Side-chain edits in a minibinder against a PadR-type regulator

The binder covers a mixed surface on its target, a bacterial transcription regulator PadR N-terminal domain-containing protein. A loop there runs into a helix that begins with proline and glycine, a second helix offers tyrosine and methionine, and strands nearby carry arginine and lysine. The binder, 66 residues long, meets this surface with two helices.

Target sequence: MMADDHLEKELPLTETHFLVMLTMVQPNHGYNVMQEVEAMTQGRIVFGPGTLYGAINNLSKKGWIEMVEQDSFNRRKIYQTTPIGRKLLDLELDRMSRLIAASQNYLEKGE

Starting binder sequence: SRAFRRFYRAFDRAWREFRRLLERLGGTQEQDEAVFNFLDFATEAAGERDERLEAERRARGEPPDD

Co-folded model of the target and the binder:
């Protein structure tokens, strides 16, 4: 409860941070993250290598994702969203769900 | 730094144009991933150099290049 209140001060997450963290709930690497986000957003969002480097570096420094494997043979860095990062995803989804519910009351007005 | 941010934004733009070209000409996913990984490697190398240069500025008492 107290940890949740502290973490809520980190919200809202940027769309980029949210999507990177979401696609890294299971261990993942940058190229696959890019492909998954493009598919998930039906082509609206295509992350480039620079944007992914910046997001991964930032999220790693915050402790919201972490490197779980570096395969020198395949030269891929594998990341996974940490327990704190997962908590932030849950809180962000709750925040968005509340906004969706509230907006429906306004948009259904006058039907 | 400002120079590094300009660098990686240019790579993001180049990546998008490369993908559009490959879609028209027909390319394999392996070729696409190889180019992405090359650009990712280059971005990482540039970022590590940028961090070292910023640390050297700090050691000299100079302001960061934001």
């Amino acid at each position: 409860m107290m940890a949740d209140d502290h973490l809520e001060k980190e919200l809202p997450l940027t769309e980029t941070h949210f999507l990177v963290m979401l696609t890294m709930v299971q261990p993942n690497h940058g190229y696959n993250v890019m492909q998954e986000v493009e598919a998930m957003t039906q082509g609206r969002i295509v992350f480039g290598p620079g944007t992914l480097y910046g997001a991964i570096n930032n999220l790693s420094k915050k402790g919201w994702i972490e490197m779980v494997e570096q395969d020198s043979f395949n030269r891929r860095k594998i990341y996974q969203t940490t327990p704190i990062g997962r908590k932030l995803l849950d809180l962000e989804l709750d925040r968005m769900s509340r906004l969706i519910a509230a907006s429906q009351n306004y948009l259904e007005k006058g039907e | 730094s400002r120079a590094f941010r300009r660098f990686y934004r240019a790579f993001d733009r180049a990546w998008r144009e490369f993908r559009r070209l490959l879609e028209r000409l027909g390319g394999t996913q392996e070729q696409d991933e190889a180019v992405f990984n090359f650009l990712d490697f280059a971005t990482e190398a540039a970022g590590e150099r940028d961090e070292r240069l910023e640390a050297e500025r700090r050691a000299r008492g100079e302001p960061p290049d934001d």

All structures and outcomes here are computed, and none has been checked by experiment. Each mutant is made from the best design so far and compared with it.

1. Is F36D expected to make the binder less effective at binding the target? Prediction: Yes, far less effective. F36, on binder helix 2, nestles among target G30, Y31, M34, G48, P49 and L52. With aspartate, the binder cannot be placed reliably, probably because a small charged group suits this largely nonpolar pocket poorly. F36 stays.

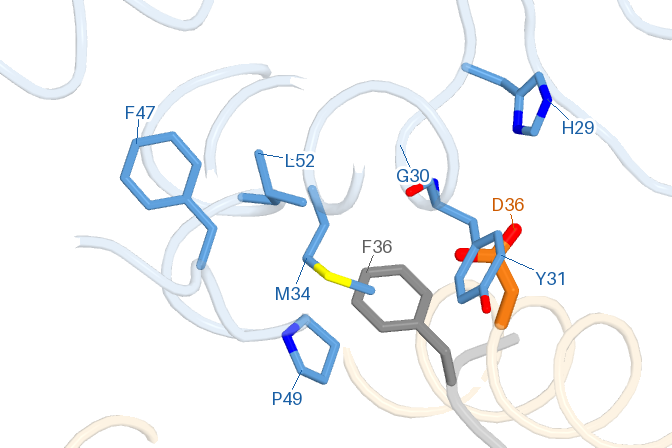
F36D laid onto the earlier design's pose near target Y31, M34, P49 and L52, with the old side chain gray, the new one orange and target residues blue. Here and below, any dashes link polar atoms that lie close in one sampled model; the text counts only contacts that most of the models share.

2. Should the D40F mutant bind better or worse in the model? Prediction: Far better. On binder helix 2, D40 only grazes target P49, whereas phenylalanine lies against target Y53 and I56. Binder F41 also gains contact with target K77. Covering a hydrophobic patch with a ring in place of a charge likely explains the gain. D40F is carried forward.

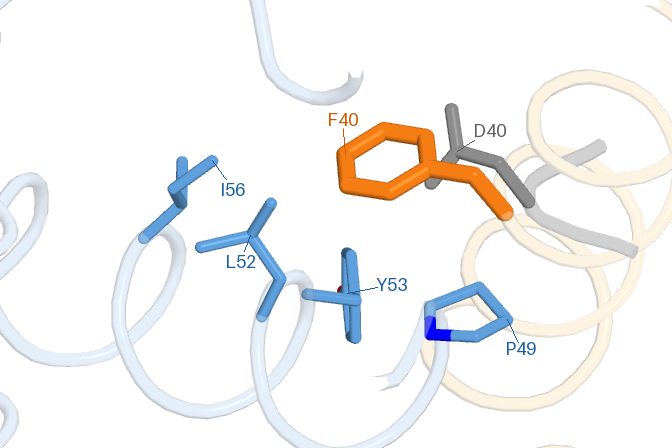
D40F beside target P49, L52, Y53 and I56.

3. Would Q29E be a gain or a loss for predicted binding? Prediction: Neither one. Both side chains rest on target Y31 from binder helix 2. Glutamate, similar in shape to glutamine, also forms a hydrogen bond with target Q35, to no evident benefit. Q29 stays.

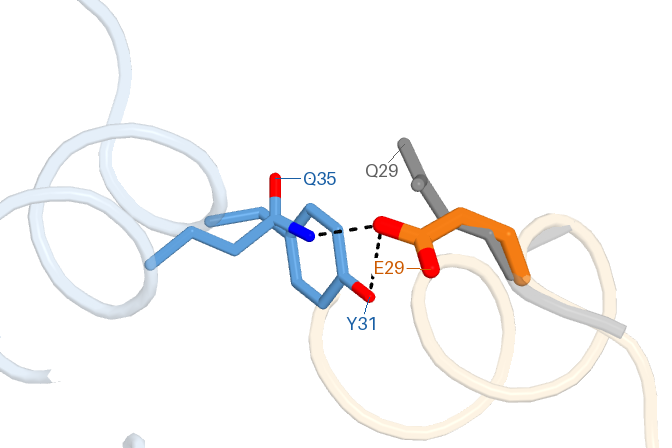
Q29E beside target Y31 and Q35.

4. How does E44M rate: helpful, harmful or neutral? Prediction: Neutral. E44, on binder helix 2, leans on target Y53 and forms a salt bridge with target K77. Methionine touches both, so nonpolar contact may make up for the lost charge pair. E44 stays.

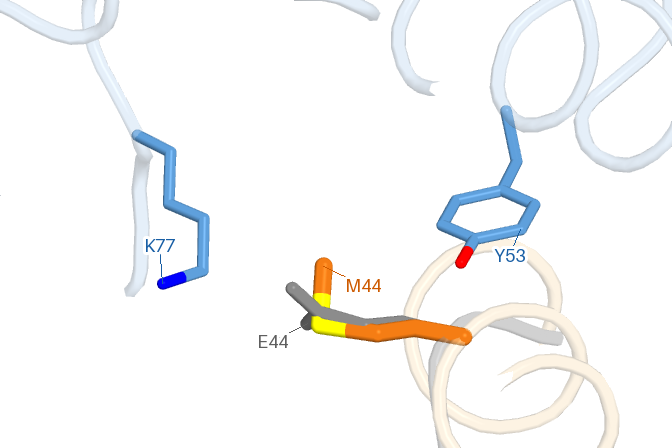
E44M beside target Y53 and K77.

5. Is the D12S mutant likely to gain or lose affinity? Prediction: Likely to lose it. D12, on binder helix 1, sits against target G48, G50 and T51, with hydrogen bonds to the G50 and T51 backbone and the T51 side chain. Serine keeps only the bonds to T51. A carboxylate probably caps the start of this target helix better than a short, neutral hydroxyl does. D12 stays.

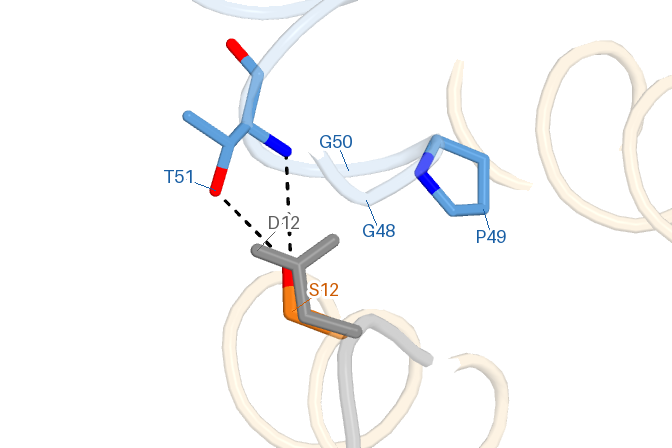
D12S beside target G48, P49, G50 and T51.

6. Does F4W weaken modelled binding? Prediction: No, it is about equally effective. F4, on binder helix 1, touches target Y53, while tryptophan finds no lasting partner. Binder F41 leaves target K77, but binder Y8 picks up Y53, which may compensate. F4 stays.

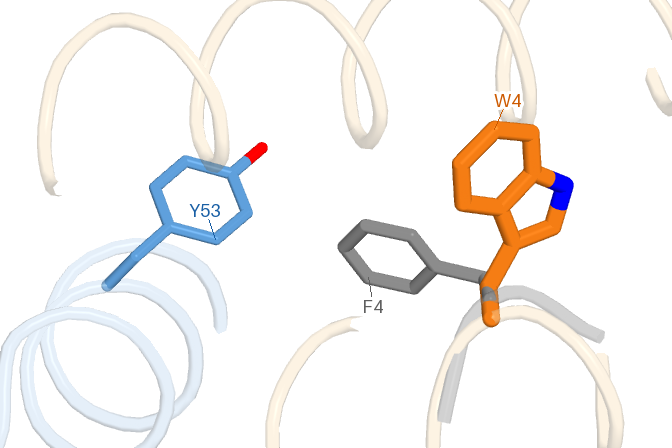
F4W beside target Y53.

7. Is the Q29Y mutant expected to bind better or worse than the best design so far? Prediction: Worse. Tyrosine gives up glutamine's contact with target Y31 and makes no steady replacement. Binder W15 also loses Y31 and binder F41 loses target K77, although binder F40 reaches target L52. Since glutamate is tolerated here, the bulky ring may be what fits poorly. Q29 stays.

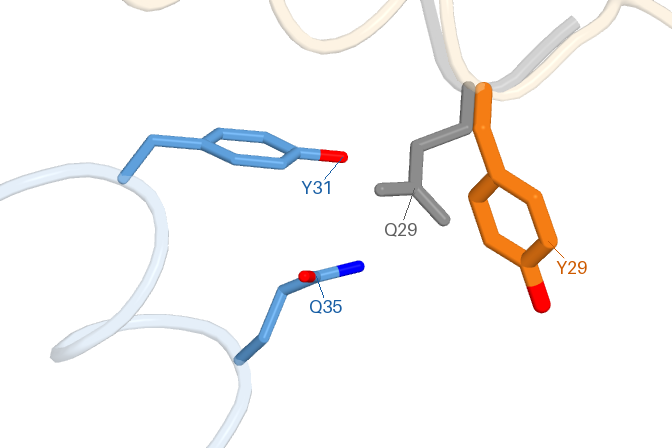
Q29Y beside target Y31 and Q35.

8. Would W15Q be a gain or a loss for computed binding? Prediction: Neither. W15, on binder helix 1, spans target Y31, M34 and P49. Glutamine retains only P49, and binder F41 parts from target K77. The unchanged outcome suggests that the large ring adds little on balance. W15 stays.

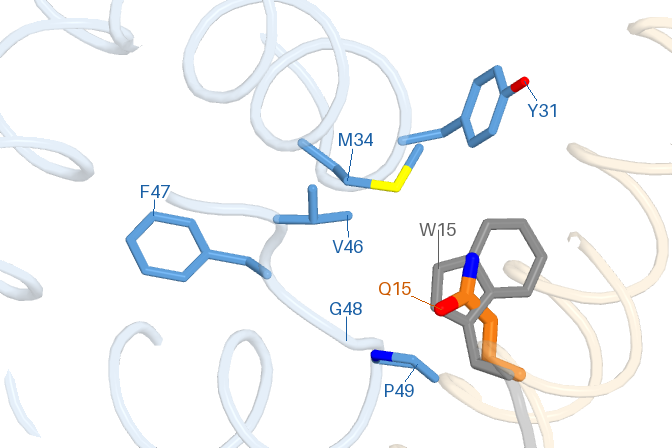
W15Q beside target Y31, M34 and P49.

9. Does F36V help, hurt or make no difference? Prediction: It hurts greatly. Phenylalanine fills the pocket around target Y31, M34, P49 and L52, and with valine no dependable arrangement of the complex emerges. Being hydrophobic is apparently not enough, as the short, branched side chain lacks the ring's reach. F36 stays.

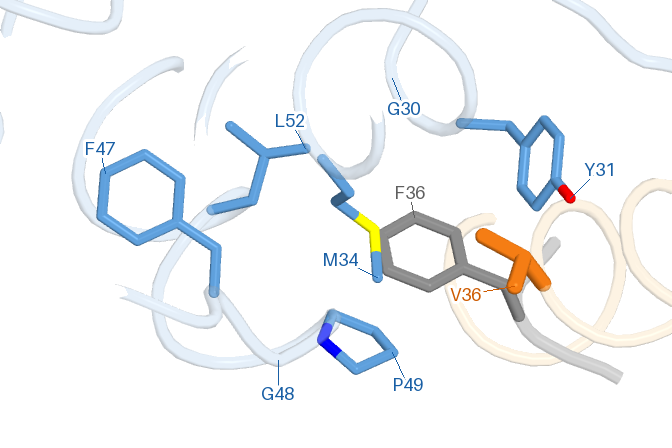
F36V beside target Y31, M34, P49 and L52.

10. Is affinity likely to rise or fall with E44Q? Prediction: Likely neither; it probably holds. Glutamine keeps the contact with target Y53 and replaces the salt bridge to target K77 with a hydrogen bond. Together with E44M, this suggests that the position does not need a charge. E44 stays.

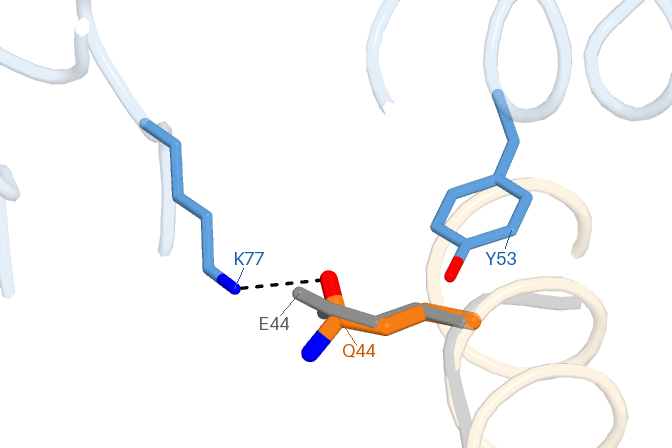
E44Q beside target Y53 and K77.

11. Does F36R render the binder less effective in the model? Prediction: Yes, far less. Of phenylalanine's partners, arginine keeps only target M34, and it forms a salt bridge with target E38. The binder shifts: its Y8 meets target Y53 and G54, its W15 trades target Y31 and M34 for V46, and its Q29 loses Y31. A new charge pair seems a poor substitute for a filled pocket. F36 stays.

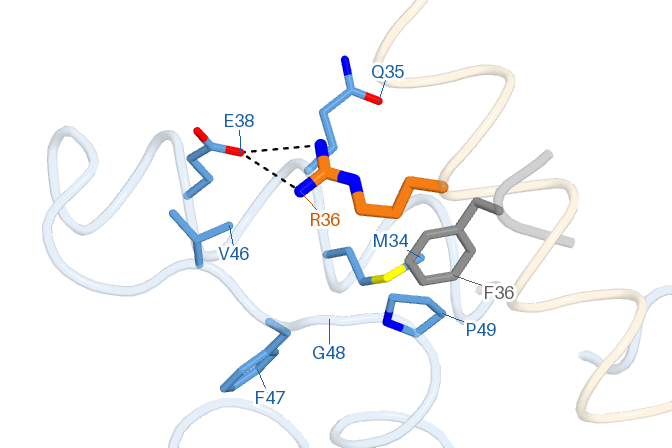
F36R beside target M34, E38 and P49.

12. Should R19A/F40D/F41I/E48M give better or worse predicted binding? Prediction: Far worse. Beforehand, R19 on binder helix 1 pairs with target E38. On helix 2, F40 covers target Y53 and I56, F41 lies along target R75 and K77, and E48 has no regular partner. The mutant's placement is too uncertain to describe. Undoing D40F plausibly contributes, but the effects of these edits cannot be separated. None is kept.

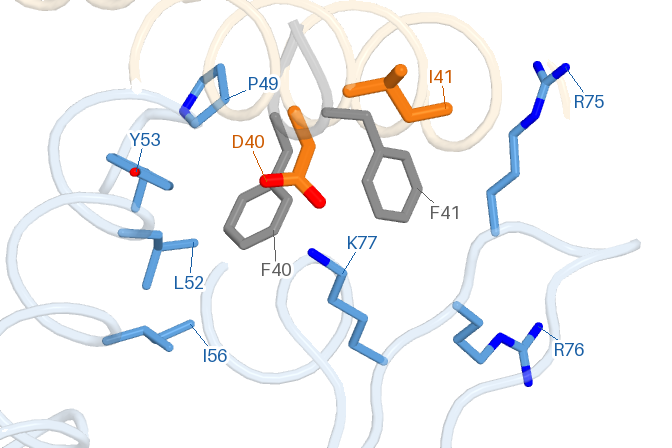
F40D/F41I beside target Y53, I56, R75 and K77.

13. Would F11M be a gain or a loss for modelled binding? Prediction: A gain. F11, on binder helix 1, only brushes target P49, and methionine brushes P49 and G50. Binder F40 gains target L52, while binder F41 loses target K77. The flexible side chain may let F40 settle, though its own light contacts do not explain the result. F11M is carried forward.

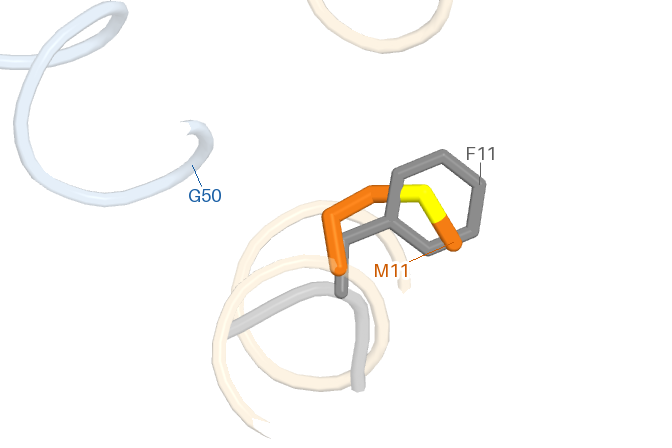
F11M beside target G50.

14. Is F40W helpful, harmful or neutral? Prediction: Harmful. Both rings touch target P49, L52, Y53 and I56. Binder W15 gains target G48, and binder T43 loses target G50. These contacts give no clear cause; perhaps the larger ring fits the patch less comfortably. F40 stays.

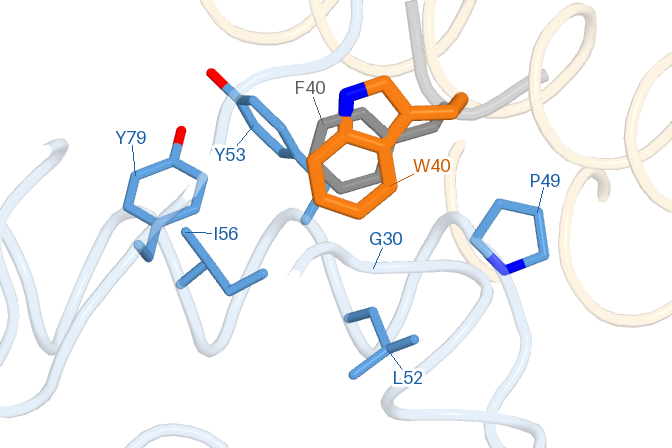
F40W beside target P49, L52, Y53 and I56.

15. Is the E51N mutant likely to gain or lose affinity? Prediction: Probably neither. E51, on binder helix 2, has a hydrogen bond to target N57 and a salt bridge to target K61; asparagine forms hydrogen bonds with both, which may suffice. Elsewhere, binder F41 meets target R76 and binder E48 pairs with target K77, while binder Q29 and D32 lose target Y31 and binder T43 loses target G50. E51 stays.

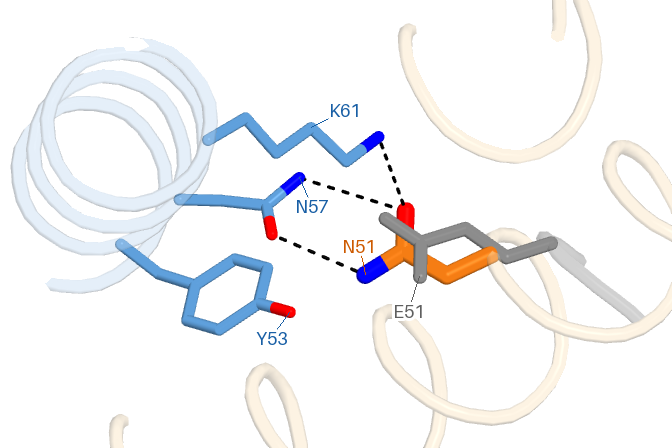
E51N beside target Y53, N57 and K61.

16. Is Y8A expected to make binding less effective? Prediction: No, more effective. On binder helix 1, alanine rests on target G50 as tyrosine does, and binder T43 loses its contact with that glycine. Because glycine has no side chain, a methyl group may fit against it more easily than a bulky ring, but the contacts alone do not show why. Y8A is carried forward.

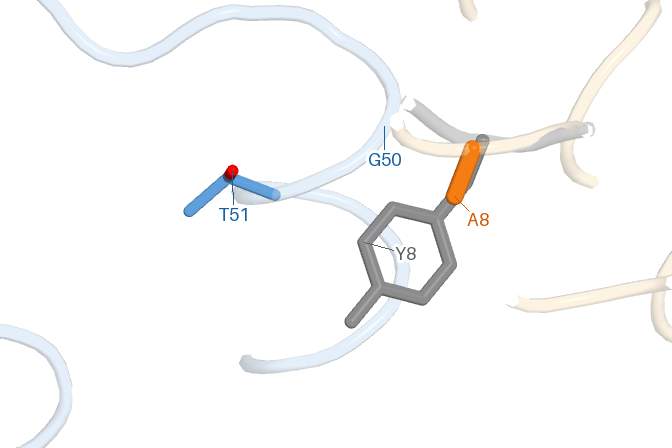
Y8A beside target G50 and T51.

17. Should the W15F/R16F/F18S/F41D mutant bind better or worse in the model? Prediction: Better. On binder helix 1, F15 keeps tryptophan's contacts with target M34 and P49, and F16 covers target V46, F47 and G48, where arginine has no stable hold. Binder position 18 has no lasting contact either way. On helix 2, D41 exchanges the ring's contact with target R75 for salt bridges to R75 and K77. Binder Q29 and D32 gain hydrogen bonds to target Q35 and Y31 respectively, and binder T43 regains target G50. Both the loop coverage and the charge pairing could help, but no edit can be credited alone. All are carried forward.

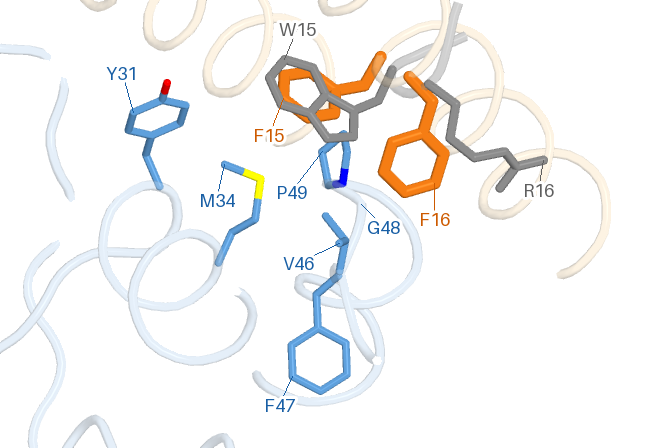
W15F/R16F beside target M34, V46, F47, G48 and P49.

The best design overall carries Y8A/F11M/W15F/R16F/F18S/D40F/F41D. It ranks far above the start, and its interface is predicted with confidence.

Final binder sequence: SRAFRRFARAMDRAFFESRRLLERLGGTQEQDEAVFNFLFDATEAAGERDERLEAERRARGEPPDD

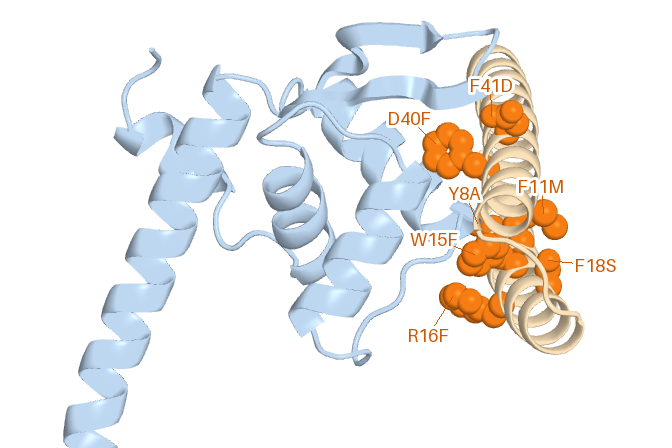
The whole final complex, with the target pale blue, the binder pale orange and side chains that differ from the start as orange spheres.

The predictions favor an interface built on phenylalanines at binder positions 36 and 40, the first in the pocket around target Y31, M34, P49 and L52, the second extending to target Y53 and I56. They also favor aspartate at binder position 12, bonded to the backbone of target G50 and T51, with a small alanine at 8 and a flexible methionine at 11 nearby. Binder F16 over the target loop and D41 beside target R75 and K77 are supported only as part of a combined change.

Binder positions 4, 15, 44 and 51 tolerate the replacements tried, and 29 accepts glutamine or glutamate. The predictions argue against a small or charged side chain at 36, aspartate or tryptophan at 40, serine at 12 and tyrosine at 29.